Engineer: How does a nanobody grip a site where small helical residues lie beside acidic side chains and exposed arginines? The target is an XRE family transcriptional regulator from Haemophilus parahaemolyticus.

Target: MDNLKPNAKEFYNPSPEYISGLIAIIQNKTGFSLAKIDYMLGLSRGTLRNYMRDPQTDERYRPHPYTVQFTLEELIKNLQAEKSE

Starting nanobody: QVQLQESGGGLVQAGGSLRLSCAASGNISGLISTGWYRQAPGKEREFVAGILRSGFTGYADSVKGRFTISRDNAKNTVYLQMNSLKPEDTAVYYCAVIISDEDDDDDLGLYWGQGTQVTVSS

Here is the predicted structure of the unmutated complex.
Amino acid sequence: MDNLKPNAKEFYNPSPEYISGLIAIIQNKTGFSLAKIDYMLGLSRGTLRNYMRDPQTDERYRPHPYTVQFTLEELIKNLQAEKSE
Amino acid sequence: QVQLQESGGGLVQAGGSLRLSCAASGNISGLISTGWYRQAPGKEREFVAGILRSGFTGYADSVKGRFTISRDNAKNTVYLQMNSLKPEDTAVYYCAVIISDEDDDDDLGLYWGQGTQVTVSS
């Protein structure tokens, strides 16, 4: 129970570099476009791009919610399981 | 086109330090971030540390406080200082850049280096 996910209190990483890194890992493994990943998560086109903007210099920056972080982390795990088959 | 050259890997004892370098050449117009990633045998590639064009930095929780990312703009080079190394840090470390132009391209430019091996012995 202590390692149960999702758990925002324990695992949320609000860094735009972190979410950008998750997206880079997915793109490297799949070749999916950013729009494809937005669509898969049920997000409006351009949503993930805004999470990757510079929070100091770009007014379009939006912090990612933990739910998006968790979903991308689970997608990475599922992609490894699919490749094993 | 962007080329990345990593260096600085090697064998080190637990508790030791290494400094990785990632030198970029080619056109980095539209650079969003430069980052370090790692992949141990049989595991998923994972994010380690990143630096935005502005200099803002972020870290994976597992390395925070032990690793420091920095950049030398004159040399187009990004560094990863790794202190207090543990056997769990053993992996191939990859540098990558994420590039987009100003028009919100759906296809990010993603360029990876060849990787450099870091082995931490107990």

Analyst: Every structure and outcome here is computed, with no binding measured. Numbering is sequential along each chain and follows no antibody scheme. Each design is compared with the best so far, the reference.

Engineer: What about G50D with D104S? In CDR2, G50 grazes target E17; in CDR3, D104 forms a salt bridge with target R53.

Analyst: The pair is predicted to be strongly deleterious. No reliable pose emerges. An acid near E17 or the lost bridge could be responsible.

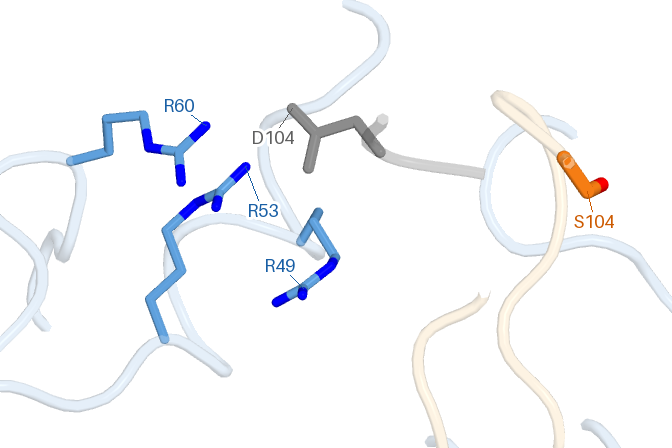
D104S is overlaid on the earlier pose, with the old side chain gray, the new orange, and target R49, R53 and R60 blue. The close-ups each come from a single predicted structure, whose polar contacts are dashed; the text follows the consensus of the predictions, so the two can differ.

Engineer: And L52I with F56P? In CDR2, L52 touches target E17 and D54, while F56 lies against target P16, P55 and Q56.

Analyst: The prediction is strongly deleterious. I52 adds target P16, but P56 keeps only Q56. Branching or proline's rigidity may distort the loop.

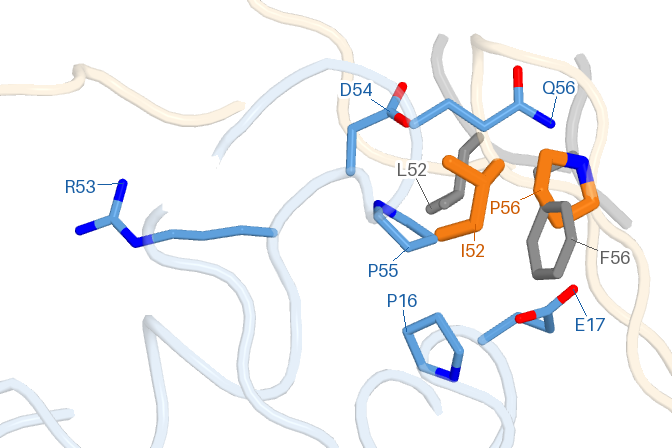
L52I and F56P appear with target P16, E17, D54 and Q56.

Engineer: What of G50R with D104A, again facing target E17 and R53?

Analyst: They are predicted to be strongly deleterious, with no dependable pose. Position 50 may lack room for either charge, but both designs also remove D104, so the cause is unresolved.

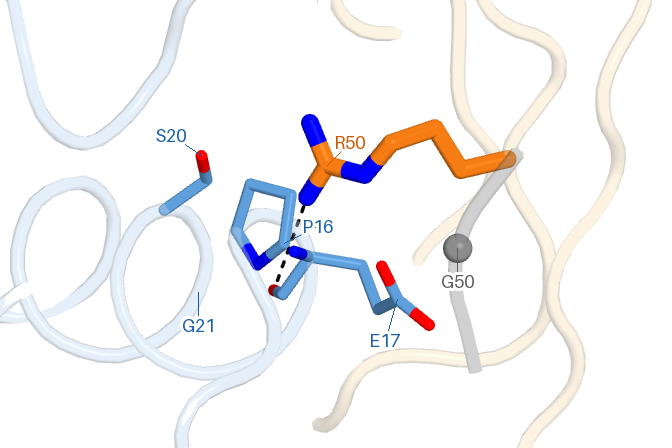
G50R appears with target E17, S20 and G21.

Engineer: In CDR3, S100 skims target R49, and L110 rests on target A24, Q27 and N28. What do S100E and L110N do?

Analyst: They are predicted to be beneficial, and both enter the reference. E100 forms a salt bridge with R49 and N110 hydrogen-bonds to Q27, although binder W112 loses its bond to N28. Either new polar pairing could explain the gain.

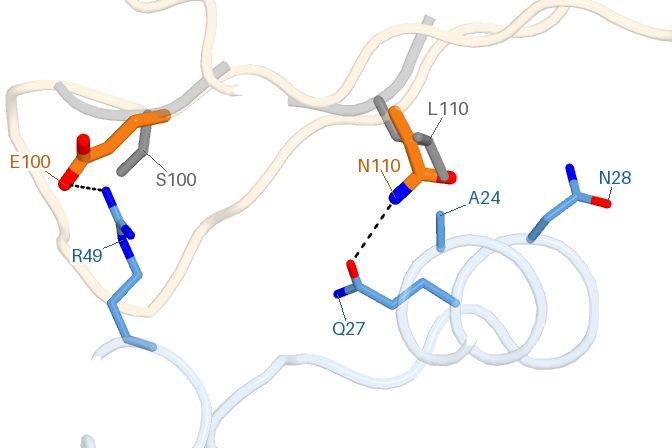
S100E and L110N appear with target A24, Q27, N28 and R49.

Engineer: How about T57H, where the CDR2 backbone hydrogen-bonds to target E17?

Analyst: It is predicted to be strongly deleterious. That bond survives, while binder F47 loses target G21, which hardly explains so large an effect.

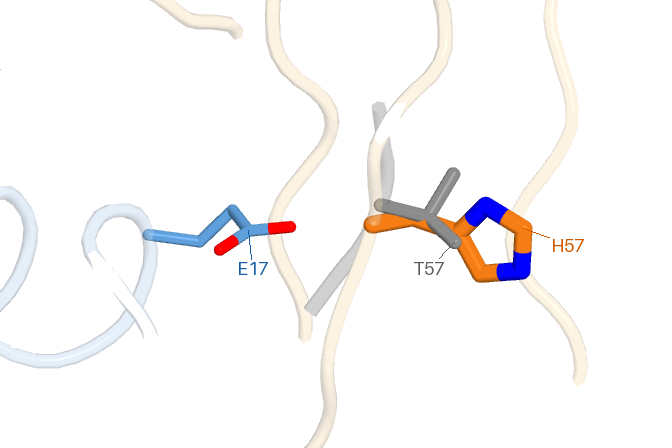
T57H appears with target E17.

Engineer: And F56S? The ring currently touches target P16, E17, P55 and Q56.

Analyst: This change is predicted to be beneficial and is carried forward. S56 hydrogen-bonds to E17, and binder S54 gains a backbone bond to target D54, though binder G58 loses its own to E17. A small hydroxyl probably suits this acidic patch better than a ring.

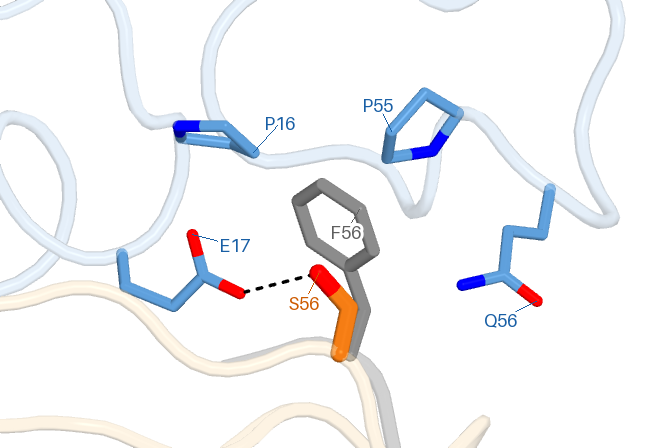
F56S appears with target P16, E17, P55 and Q56.

Engineer: What about S54T with E100N? S54 bonds to target D54 and touches Q56; E100 pairs with target R49.

Analyst: Together they are predicted to be strongly deleterious. T54 retains a hydrogen bond to D54 but loses the backbone one, and N100 holds R49 without a complementary charge. Either loss may matter.

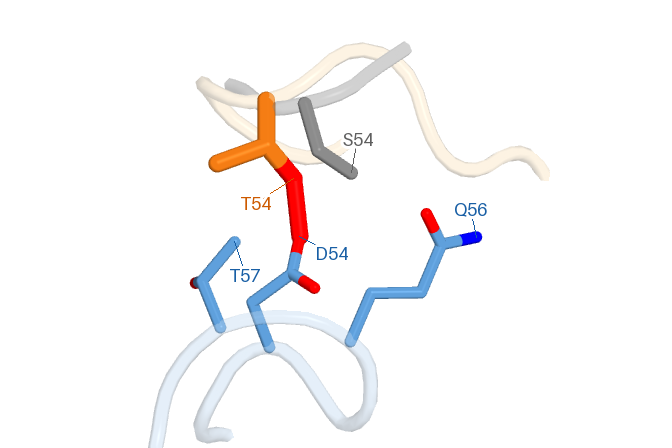
S54T appears with target D54, Q56 and T57.

Engineer: And L52I alone, where leucine meets target E17 and D54?

Analyst: Strongly deleterious, by prediction. Both contacts persist, leaving no clear explanation, though branching near the backbone may fit poorly.

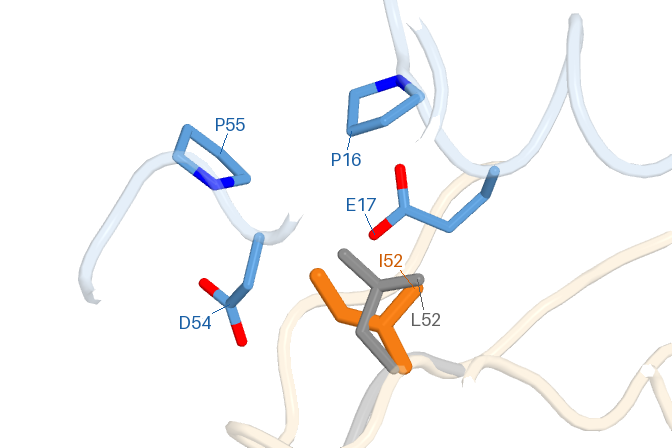
L52I appears with target E17 and D54.

Engineer: G58 in CDR2 only brushes target S15 and E17. What does G58Y do?

Analyst: It is predicted to be strongly deleterious. The complex has no trustworthy pose, suggesting too little room for a ring.

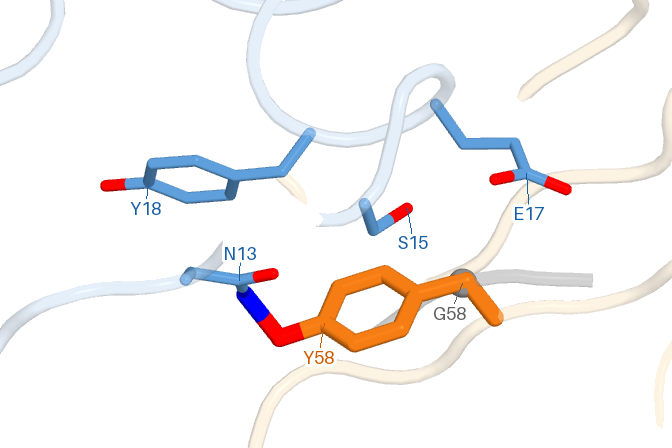
G58Y appears with target S15, E17 and Y18.

Engineer: What of T57I with Y59F? Their backbones bond to target E17 and N13, respectively.

Analyst: The pair is predicted to be neutral, so the reference stands. Both bonds remain, presumably because neither needs the side-chain hydroxyl.

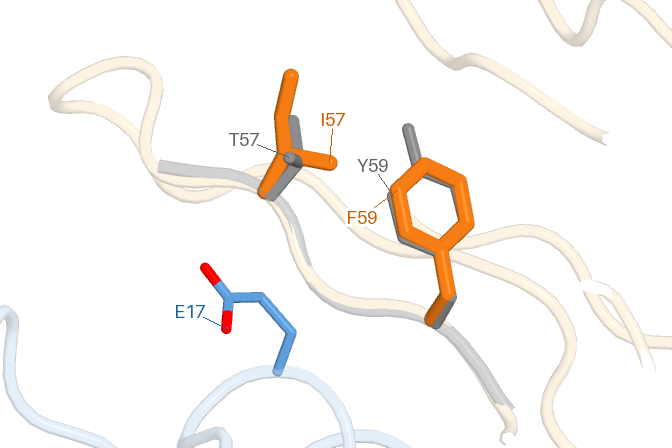
T57I and Y59F appear with target E17.

Engineer: And D106S with N110L? In CDR3, D106 forms a salt bridge with target R45, while N110 touches target A24 and bonds to Q27.

Analyst: These are predicted to be neutral and are not kept. S106 hydrogen-bonds to target R45 and, through its backbone, to target L34 and A35. L110 recovers its original packing. The gains and losses may cancel.

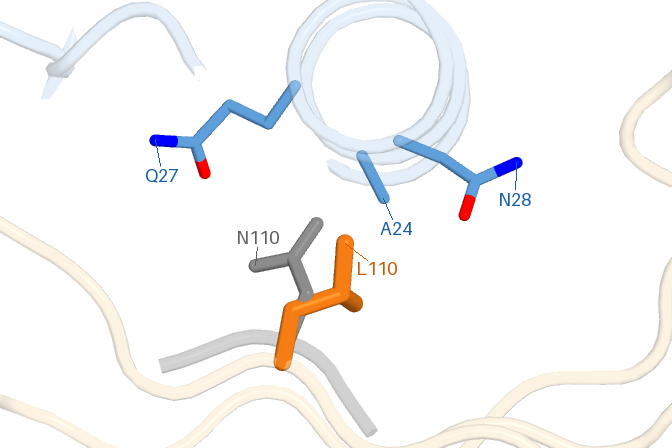
N110L appears with target A24, Q27 and N28.

Engineer: How about G58R with D106Y, replacing the glycine near target S15 and E17 and the acid paired with target R45?

Analyst: The predicted effect is strongly deleterious. R58 presses against S15 and E17, Y106 shifts to target G46 and R49, and binder S54 and T57 lose their backbone bonds. Crowding may displace CDR2, although the missing D106 bridge could contribute.

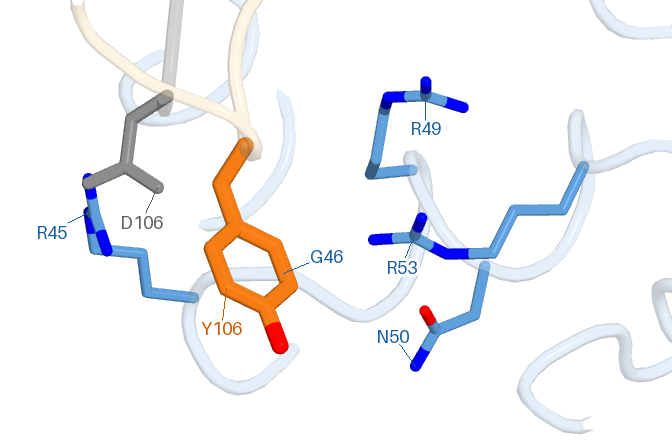
D106Y appears with target R45, G46 and R49.

Engineer: And Y59L with D106S, at the backbone bond to target N13 and the bridge to target R45?

Analyst: This design is predicted to be deleterious. Both interactions fade to glancing contact. Since D106S also occurs in a neutral design, leucine is the likelier cause, but it is not isolated.

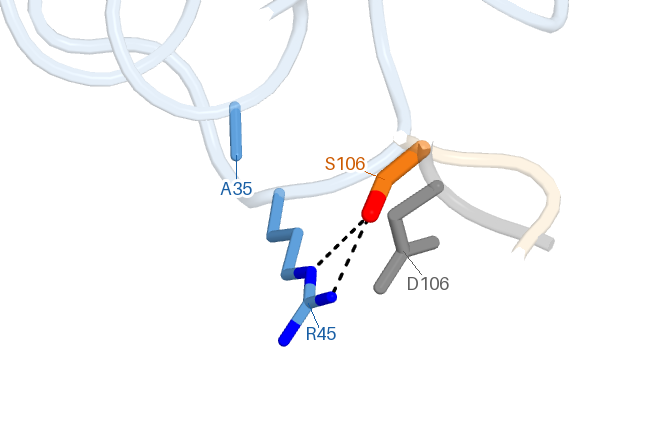
D106S appears with target A35 and R45.

Engineer: S56 bonds to target E17, and Y59 to target N13. What about S56A with Y59G?

Analyst: They are predicted to be strongly deleterious. A56 loses its hydrogen bond, while G59 keeps the backbone one. The missing hydroxyl or glycine's flexibility may loosen CDR2.

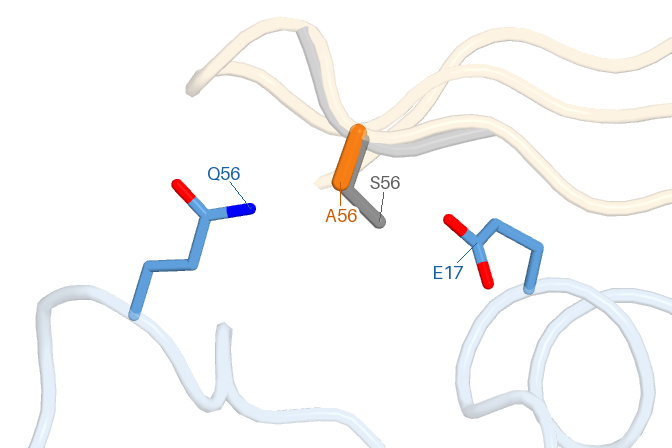
S56A appears with target E17 and Q56.

Engineer: What of S33L with I98T? S33 in CDR1 has no lasting contact; I98 in CDR3 sits against target S20, A24 and M52.

Analyst: The combination is predicted to be beneficial and becomes the reference. L33 reaches target E17 and S20, while T98 only skims A24 and M52. The new packing may outweigh what is lost, though neither change is seen alone.

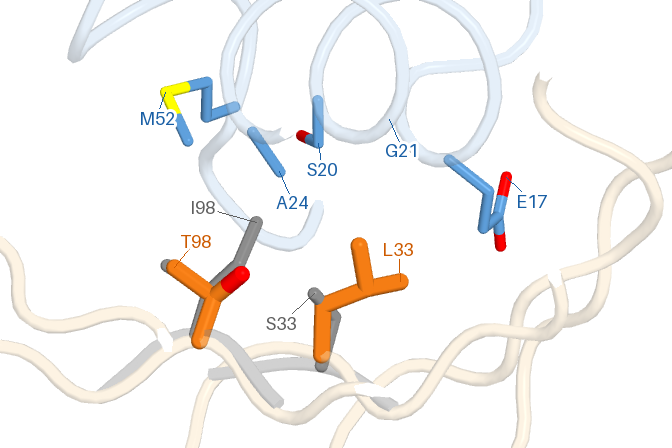
S33L and I98T appear with target E17, S20, A24 and M52.

Engineer: And S54Y with N110Y? S54 now bonds to target D54 and Q56, and N110 to target Q27.

Analyst: The prediction is deleterious. Y54 lies against target D54 and T57, and Y110 against target A24 and Q27. Ring packing seems a poor substitute for those hydrogen bonds.

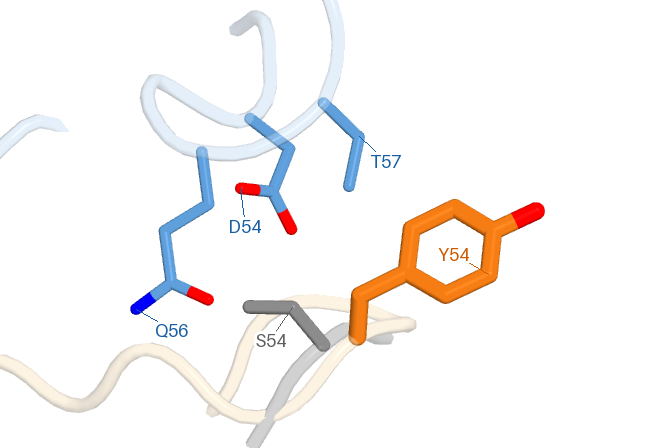
S54Y appears with target D54, Q56 and T57.

Engineer: How about L52S with T98I? L52 meets target E17 and D54; T98 scarcely reaches target A24 and M52.

Analyst: They are predicted to be neutral, leaving the reference unchanged. I98 regains its packing on target S20, A24 and M52, while S52 merely grazes E17. One may offset the other.

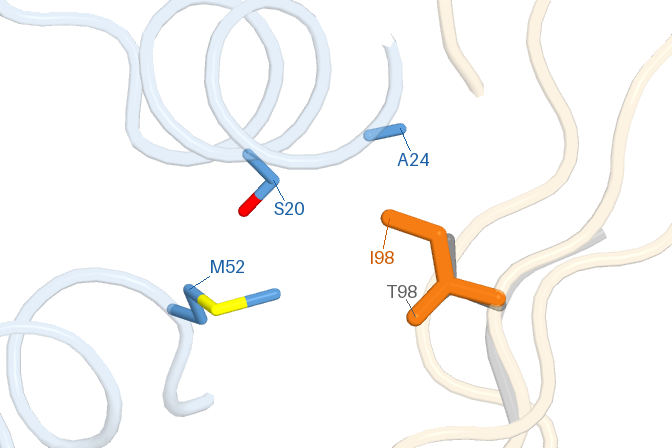
T98I appears with target S20, A24 and M52.

Engineer: What about S56N with G58P, where serine bonds to target E17 and glycine brushes target S15 and E17?

Analyst: The pair is predicted to be strongly deleterious. No reliable pose results. Proline may bend the backbone unfavorably, or asparagine may misplace the hydrogen bond.

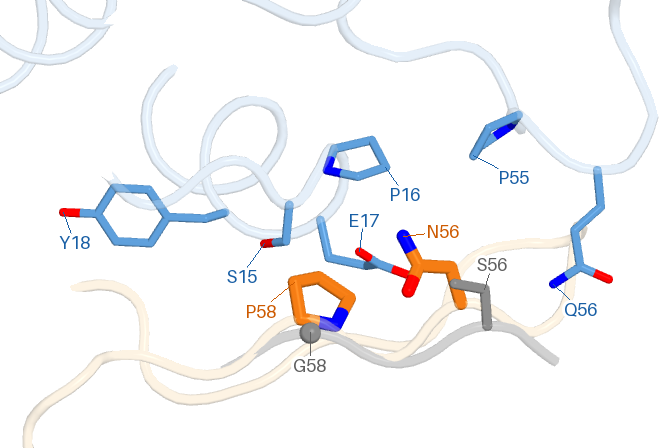
S56N and G58P are overlaid on the earlier pose near target S15, E17 and Q56.

Engineer: And L52F, at the leucine against target E17 and D54?

Analyst: It is predicted to be neutral and is not adopted. The ring adds target P16, M52, R53 and P55, but binder L33 loses target S20. The two side chains may compete for space.

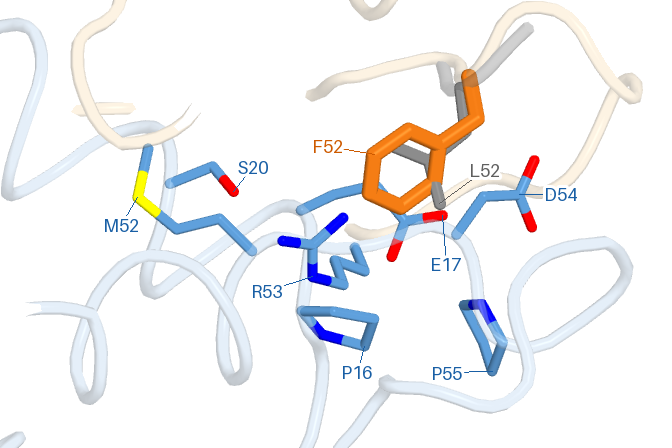
L52F appears with target P16, E17, M52, R53, D54 and P55.

Engineer: Which design is best overall?

Analyst: The one carrying S33L, F56S, I98T, S100E and L110N. Together these are predicted to be strongly beneficial relative to the start, with a confidently modelled interface.

Final nanobody: QVQLQESGGGLVQAGGSLRLSCAASGNISGLILTGWYRQAPGKEREFVAGILRSGSTGYADSVKGRFTISRDNAKNTVYLQMNSLKPEDTAVYYCAVTIEDEDDDDDLGNYWGQGTQVTVSS

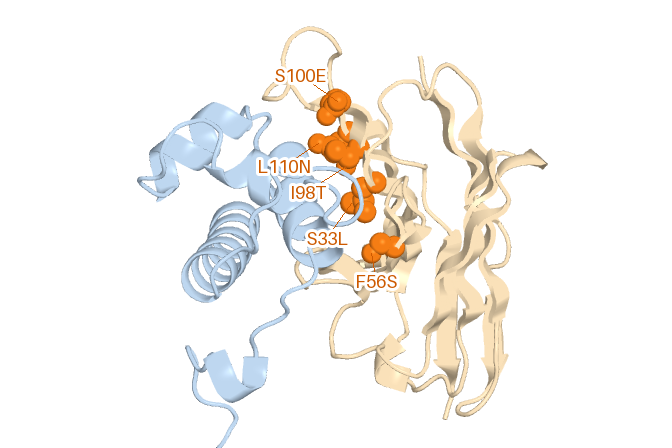
The final complex shows the target in pale blue, the binder in pale orange and changed side chains as orange spheres.

Engineer: What does this target want from a binder?

Analyst: The predictions favor small hydroxyls at binder 54 and 56, facing target D54 and E17, with backbone bonds from binder 57 and 59, the latter preferably aromatic. Framework Y37, F47 and W112 cover the target helix from E17 to N28, and binder L108 meets target L34 and M52, though none of these is varied. Binder 52 accepts leucine or phenylalanine, and L33 is favored in company with T98.

Binder acids E100, D105 and D106 meet the target's arginines, while N110 bonds to target Q27, although S106 with L110 does about as well. The predictions argue against isoleucine at binder 52, histidine at 57 and replacing G58. From paired changes only, they also discourage enlarging S54, or charging position 50 while removing D104.